# Mutating a minibinder against a DUF371 domain-containing protein

The target is a DUF371 domain-containing protein from the Asgard group.

Target sequence: MFHCSFTARGHENILATHKTTLELTSEKTLTKRGNCIVGVASSLTLDQFDQKIKKIVKSENTRIILHMNIDSVCEVIEGRGSRGLTYTDQKSMVIRKSSFECDRTLMVNADKASVDLKRDFVQLAKDPRRVILCKIDFLIE

Starting binder sequence: DDDDDDEDEEEIDSRQAKRLLEDLLGEFIFLIKQFKEAKKNGDGHDAKKVAKELKEILEQFEEFLEELFKQ

The predicted pose of the binder on its target:
Amino acid sequence: MFHCSFTARGHENILATHKTTLELTSEKTLTKRGNCIVGVASSLTLDQFDQKIKKIVKSENTRIILHMNIDSVCEVIEGRGSRGLTYTDQKSMVIRKSSFECDRTLMVNADKASVDLKRDFVQLAKDPRRVILCKIDFLIE
Amino acid sequence: DDDDDDEDEEEIDSRQAKRLLEDLLGEFIFLIKQFKEAKKNGDGHDAKKVAKELKEILEQFEEFLEELFKQ
Repeated sequence: MFHCSFTARGHENILATHKTTLELTSEKTLTKRGNCIVGVASSLTLDQFDQKIKKIVKSENTRIILHMNIDSVCEVIEGRGSRGLTYTDQKSMVIRKSSFECDRTLMVNADKASVDLKRDFVQLAKDPRRVILCKIDFLIE
Repeated sequence: DDDDDDEDEEEIDSRQAKRLLEDLLGEFIFLIKQFKEAKKNGDGHDAKKVAKELKEILEQFEEFLEELFKQ
């Protein structure tokens, strides 16, 4: 079992309306076109994960669980690893409900996309002064 | 496209649109491969499931194009 903690920030243009993906990005800028992005200025990128984590996520048996908290409001999203996950991107962390994998993919077969987040959480995330406390658990089964 | 603070809104918007399109294309190509594999293996149940996912991706392409040409 492995854990990782980091932060992201709110942004006024966060919509969280994309039907199949959810993204945290290290970039500080966002237009409403980026409707899968739910946090900016992420302090961690996929490339920065420990090599042990990069190895275990290459398995469908690895559960990947993202926790996001703004004040007392929380979201929990669970998906799986996959053989093709590289964890090499330097900007994006993408949660996908589908099984599509690329260099930007954090997890596949997720139980939520950005559209599925509680609107109370999204409303808080629209404030650029908000800090989003993030934790990812990696559970080998 | 590495300059966060001095980019104008059109440049940021174009980058976000490109990223969304790349994701849609990647998902589409991936699903086509899965569909071909299911048909090759004679797995009609999996082929139906992938076809449903393909329909959802095509709907997202349509929505993306509508939003792109609204401007």

All structures and binding outcomes here come from computation, not from measurement.

## Step 1

Q: With the starting design as the reference, what does p.Asp1Met do at the binder's N-terminus?

A: It is expected to hurt, so the reference stays. Asp1 lies in a loop with no stable hold on the target, and the methionine variant cannot be placed reliably. The contacts do not explain the loss.

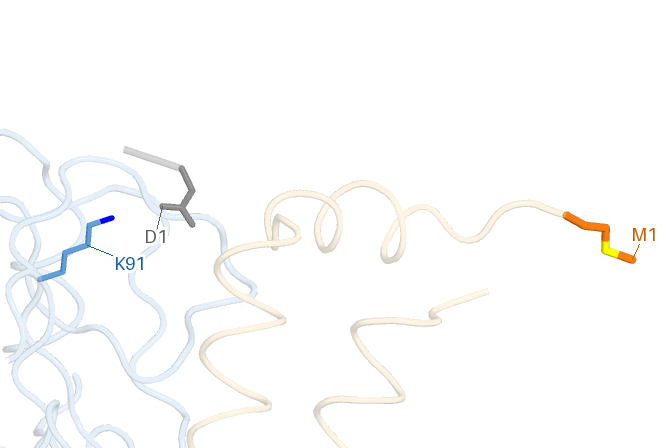
p.Asp1Met overlaid on the reference pose near target Lys91, with the old side chain gray, the new one orange and target residues blue. These views use one predicted model apiece and draw its polar contacts as dashes; a bond that most other predictions lack is treated as absent in the text.

## Step 2

Q: How does p.Ala17Gly, in the binder's first helix, affect the design?

A: The variant is expected to be a weaker binder and is dropped. Ala17 rests against target Arg33, which glycine only grazes. Binder Leu20 also loses Arg33, while binder Gln16 gives up target Gly34 and gains a hydrogen bond to the backbone of target Thr29. Removing the methyl group probably takes support from Arg33, and glycine may also loosen the helix.

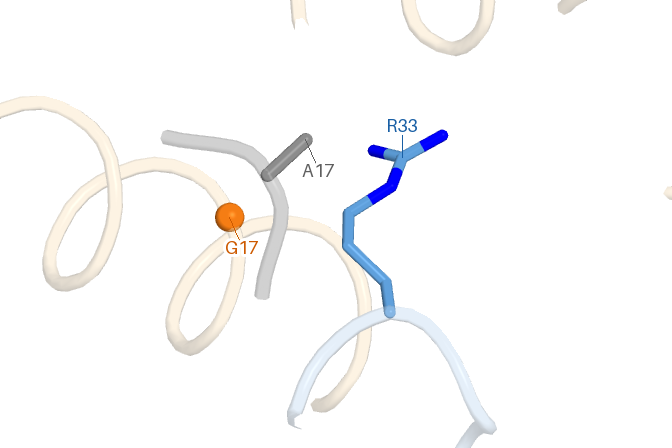
p.Ala17Gly beside target Arg33.

## Step 3

Q: What follows from p.Asp23Glu, which lengthens an acidic side chain in the first helix?

A: This mutation is expected to hurt and is not kept. Binder Asp23 forms salt bridges with target Arg96 and Arg104, but with glutamate the binding pose becomes uncertain. Since the charge is unchanged, reach is the likely issue: an extra methylene may carry the carboxylate past its best position between the arginines.

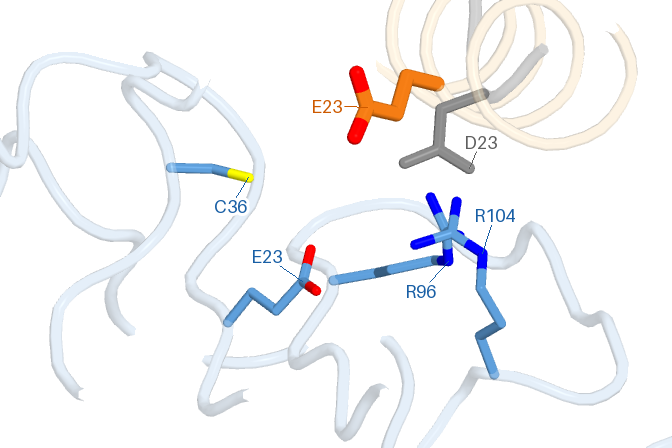
p.Asp23Glu with target Glu23, Cys36, Arg96 and Arg104.

## Step 4

Q: Near the end of the binder's second helix, what is the effect of p.Leu68Val?

A: A much weaker binder is expected, and the reference is unchanged. Leu68 only brushes target Arg33, and the valine variant has no dependable placement. So light a contact hardly explains so large a loss. Valine is shorter and less suited to helices, so the damage may lie in the binder's own fold.

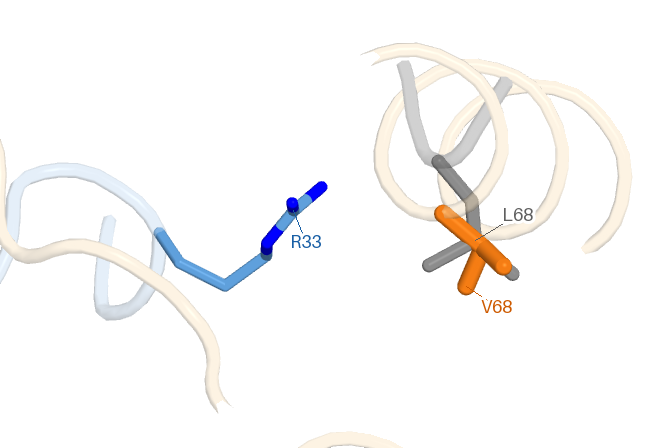
p.Leu68Val overlaid on the reference pose beside target Arg33.

## Step 5

Q: How does the design fare with p.Asp13Ser, early in the first helix?

A: Serine is expected to hurt, so aspartate stays. Binder Asp13 lies against target Thr31 and Arg33, making a hydrogen bond to the first and a salt bridge to the second. The variant's pose is unresolved. Serine can still form hydrogen bonds, but it lacks the negative charge that presumably helps secure this target loop.

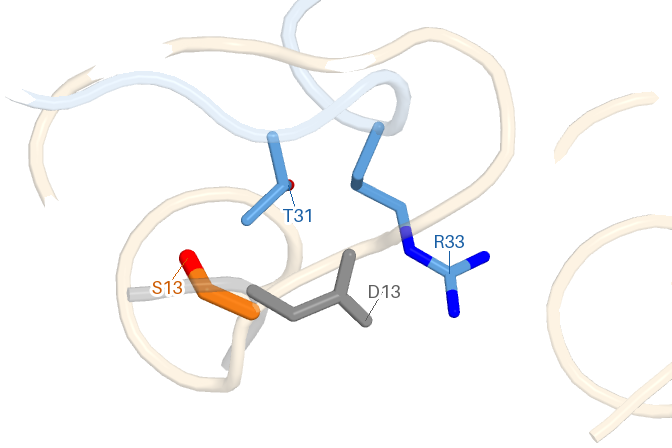
p.Asp13Ser overlaid on the reference pose with target Thr31 and Arg33.

## Step 6

Q: What happens when p.Gly26Ala adds a methyl group to the first helix?

A: The result is expected to be a weaker binder and is set aside. Gly26 scarcely meets target Phe100, whereas alanine presses against it. Farther along the helix, binder Ile12 loses target Leu30 and binder Gln16 loses target Gly34. The methyl may act as a wedge, making a local contact while shifting the rest of the helix.

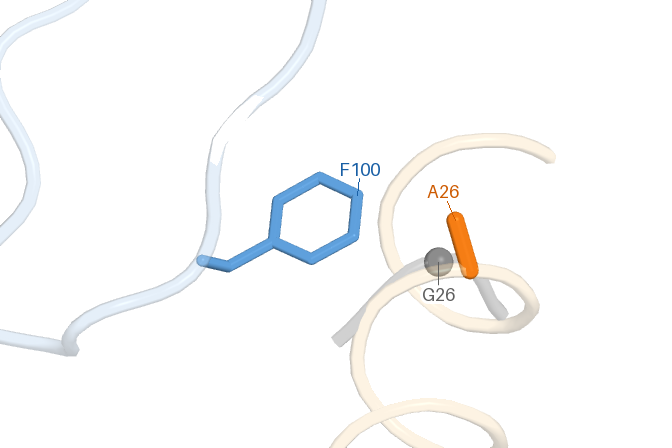
p.Gly26Ala beside target Phe100.

## Step 7

Q: What does p.Ala17Trp do in the first helix?

A: It is expected to hurt, and Ala17 remains. Alanine fits against target Arg33, while the tryptophan variant yields no trustworthy arrangement of the complex. An indole ring can stack favorably on arginine, but only if there is room. Together with the glycine result, this suggests a space that suits a small side chain.

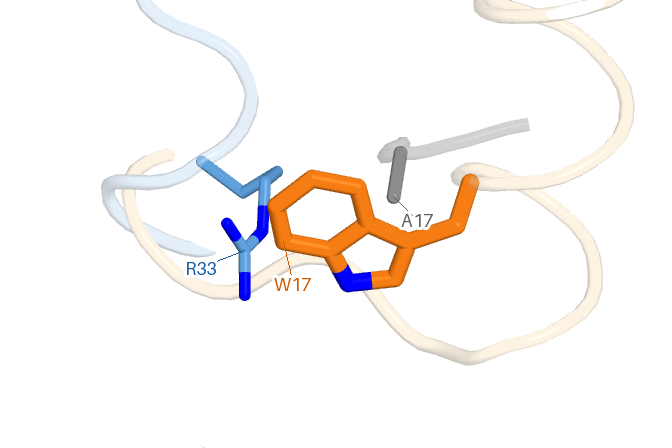
p.Ala17Trp overlaid on the reference pose beside target Arg33.

## Step 8

Q: In the second helix, what comes of p.Glu63Tyr?

A: This variant is expected to be a weaker binder, so it is discarded. Binder Glu63 forms a salt bridge with target Lys19. Tyrosine finds no lasting partner, and the binder adopts a different pose. The charge pair may help orient the second helix, a job that a neutral aromatic side chain does not take over.

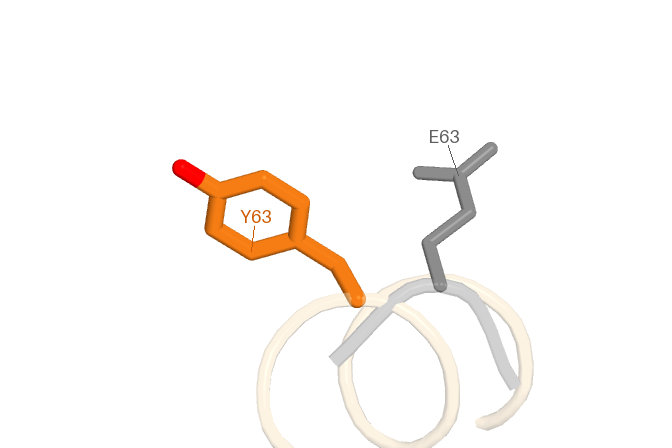
p.Glu63Tyr with the old binder overlaid on the new pose and no target residue near enough to draw.

## Step 9

Q: How does p.Gln16Phe, in the first helix, compare with the reference?

A: It is expected to help, and the variant becomes the new reference. Gln16 lies against target Leu30, Arg33 and Gly34. Phenylalanine keeps these neighbors and also reaches target Ile37. Leucine and isoleucine offer a nonpolar surface, which the ring probably covers better than a polar amide does.

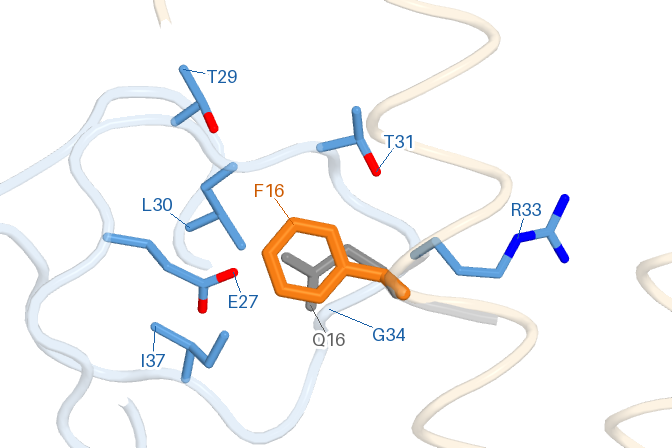
p.Gln16Phe with target residues including Leu30, Arg33, Gly34 and Ile37.

## Step 10

Q: What is the effect of p.Leu58Lys in the second helix?

A: Binding is expected to stay about the same, and the mutation is not adopted. Neither leucine nor lysine has a persistent contact with the target here. Even a switch from nonpolar to charged appears to matter little at this position away from the interface.

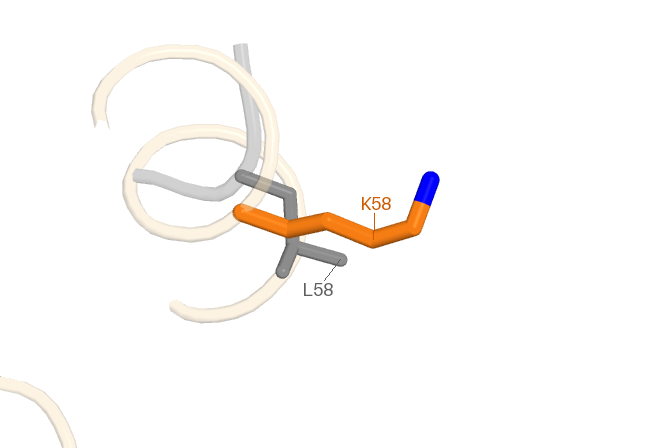
p.Leu58Lys, with no target residue near enough to draw.

## Step 11

Q: What does exchanging one basic residue for another, p.Arg19Lys, do in the first helix?

A: The exchange is expected to hurt, so arginine is retained. Binder Arg19 forms salt bridges with target Glu23 and Glu27 and lies against target Arg104 despite their like charges. Lysine keeps the Glu23 bridge and the Arg104 contact and adds a hydrogen bond to target Ser92, but loses Glu27. Binder Ile12 also loses target Leu30, and binder Arg15 its hydrogen bond to target Thr29. Arginine's broad guanidinium group probably spans the glutamates better than lysine's compact amine.

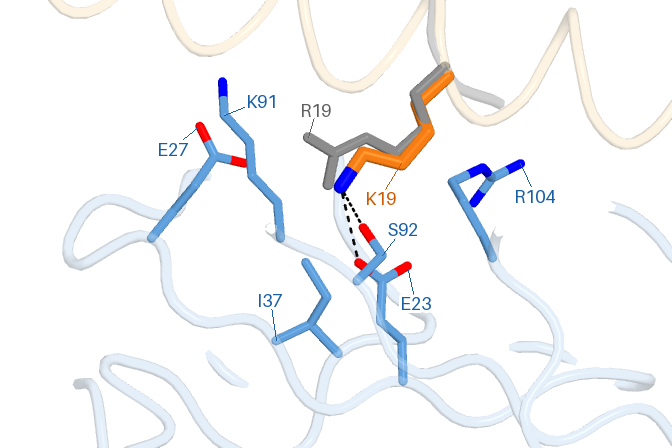
p.Arg19Lys with target residues including Glu23, Glu27, Ser92 and Arg104.

## Step 12

Q: Farther along the first helix, how does p.Phe30His fare?

A: A stronger binder is expected, and this variant, which also carries Phe16, takes over as the reference. Binder Phe30 sits against target Ser99 and Phe100. Histidine preserves that fit and adds hydrogen bonds to the side chain and backbone of Ser99. Elsewhere, the backbone of binder Glu67 gains a hydrogen bond to target Arg33. Imidazole seems to suit this partly polar loop, offering a flat ring to the phenylalanine and nitrogens to the serine.

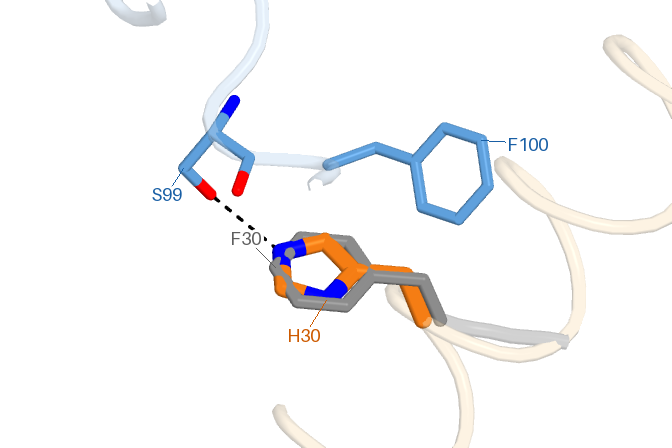
p.Phe30His with target Ser99 and Phe100.

## Step 13

Q: What does p.Glu56Tyr do in the second helix?

A: It is expected to make little difference, and the reference stands. Binder Glu56 has no regular partner on the target, while tyrosine reaches target Thr20. This contact at the edge of the interface may bury too little surface to matter.

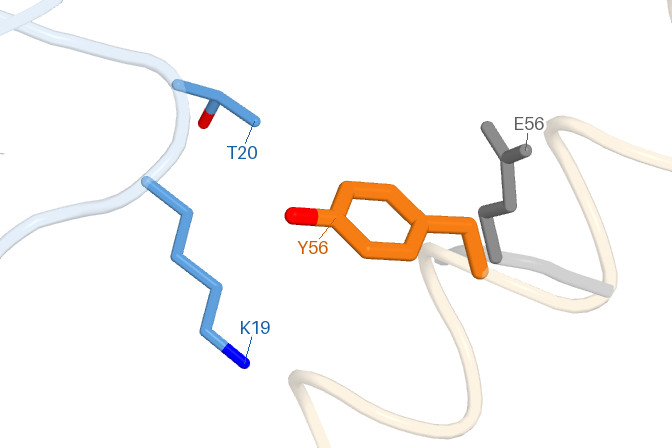
p.Glu56Tyr near target Lys19 and Thr20.

## Step 14

Q: How does the first helix respond to p.Ala17Thr?

A: The variant is expected to bind about as well as the reference, which keeps its alanine. Threonine maintains the contact with target Arg33 and adds a hydrogen bond to it. That gain may be offset by threonine's poorer fit in a helix. Across the variants at position 17, a small side chain seems to serve better than either none or a bulky one.

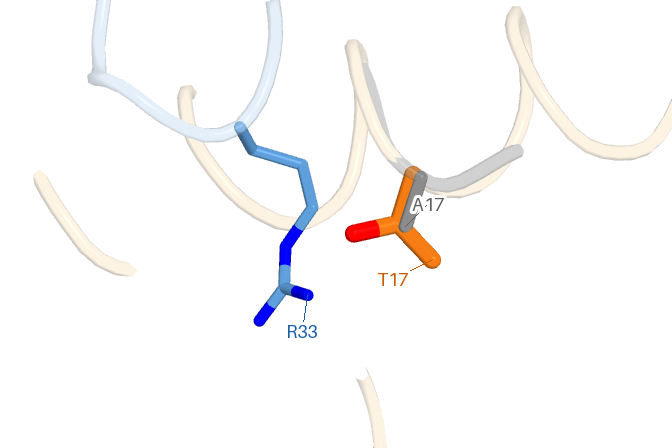
p.Ala17Thr beside target Arg33.

## Step 15

Q: What follows from p.Leu24Asp in the first helix?

A: It is expected to hurt badly and is rejected. Leu24 has no sustained target contact. Aspartate forms a hydrogen bond to target His18, and binder Gln60 gains hydrogen bonds to His18 and the backbone of target Lys19. However, binder Ile12 loses target Leu30 and binder Leu20 loses target Arg33. Leu24 may support the packing between the binder's helices, where a charge would be costly enough to outweigh the new bonds.

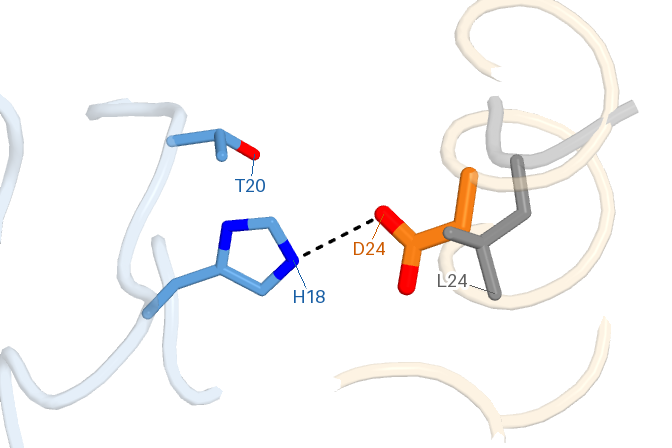
p.Leu24Asp with target His18 and Thr20.

## Step 16

Q: In the first helix, what is the effect of p.Gly26Ile?

A: The variant is expected to be a far weaker binder, so glycine stays. Isoleucine leans on target Phe100, which glycine hardly reaches. Meanwhile, binder His30 loses its packing against target Ser99 and its hydrogen bond to that side chain, and binder Ile12 loses target Leu30. Alanine is expected to hurt here and isoleucine more so, suggesting that the helix needs to approach Phe100 unobstructed.

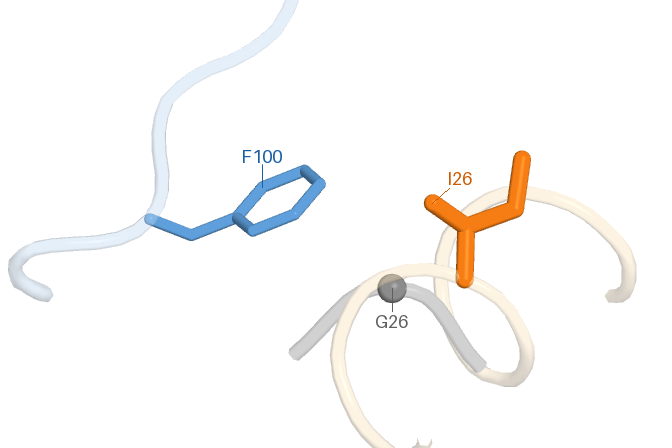
p.Gly26Ile beside target Phe100.

## Step 17

Q: What does p.Asp23Trp do in the first helix?

A: This mutation is expected to hurt greatly and is not carried forward. It removes the carboxylate that pairs with target Arg96 and Arg104, and the variant cannot be positioned with any certainty. Glutamate alters only the length, whereas tryptophan adds bulk and removes the charge. Both outcomes fit a site that prefers a short acid.

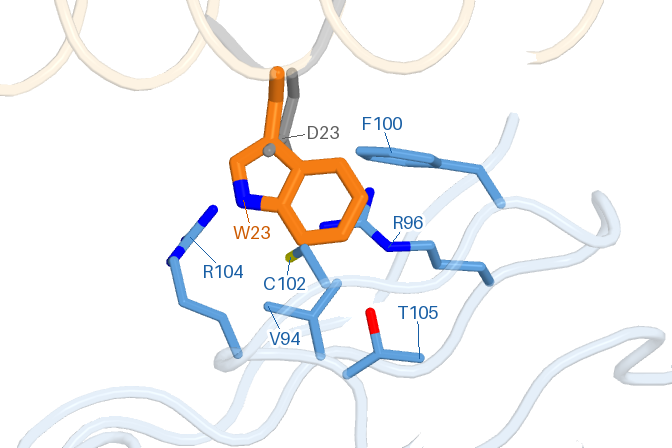
p.Asp23Trp overlaid on the reference pose with target residues including Arg96, Phe100 and Arg104.

## The final design and what the target favors

The best design is the reference from step 12, p.Gln16Phe + p.Phe30His. It is expected to be a much stronger binder than the starting design, and its interface is predicted with confidence.

Final binder sequence: DDDDDDEDEEEIDSRFAKRLLEDLLGEFIHLIKQFKEAKKNGDGHDAKKVAKELKEILEQFEEFLEELFKQ

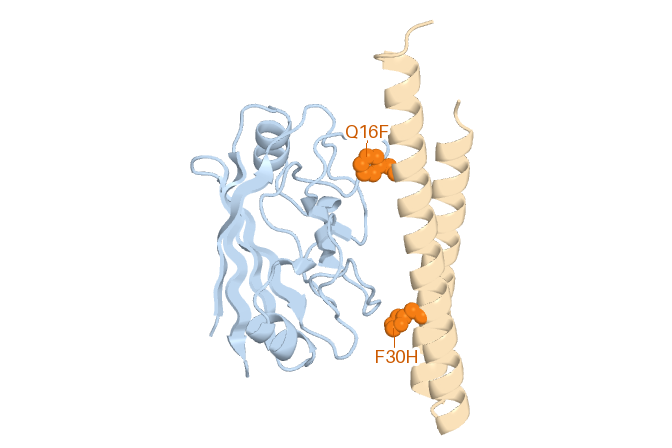
The final complex, with the target pale blue, the binder pale orange and the mutated side chains, Phe16 and His30, as orange spheres.

The predictions favor a binder whose first helix carries most of the interface. Along the target stretch from Thr29 to Ile37, they favor an aromatic ring at binder position 16, an acid at 13 and a small side chain at 17, with binder Ile12 and Leu20 adding nonpolar contact.

In the middle, they favor precisely matched charges: binder Arg19 for target Glu23 and Glu27, and binder Asp23 for target Arg96 and Arg104. Near target Ser99 and Phe100, they favor glycine at binder position 26 and a hydrogen-bonding ring, histidine, at 30. Binder Glu27 and Gln34 add polar contacts in this region, though neither is varied. On the second helix, an acid at 63 suits target Lys19.

The predictions argue against added bulk at binder positions 23 and 26, glycine or tryptophan at 17, and lysine at 19 despite its matching charge. They also favor keeping binder Leu24 and Leu68, which hardly engage the target but may support the fold. A new contact is not enough in itself, especially when it costs others along the first helix.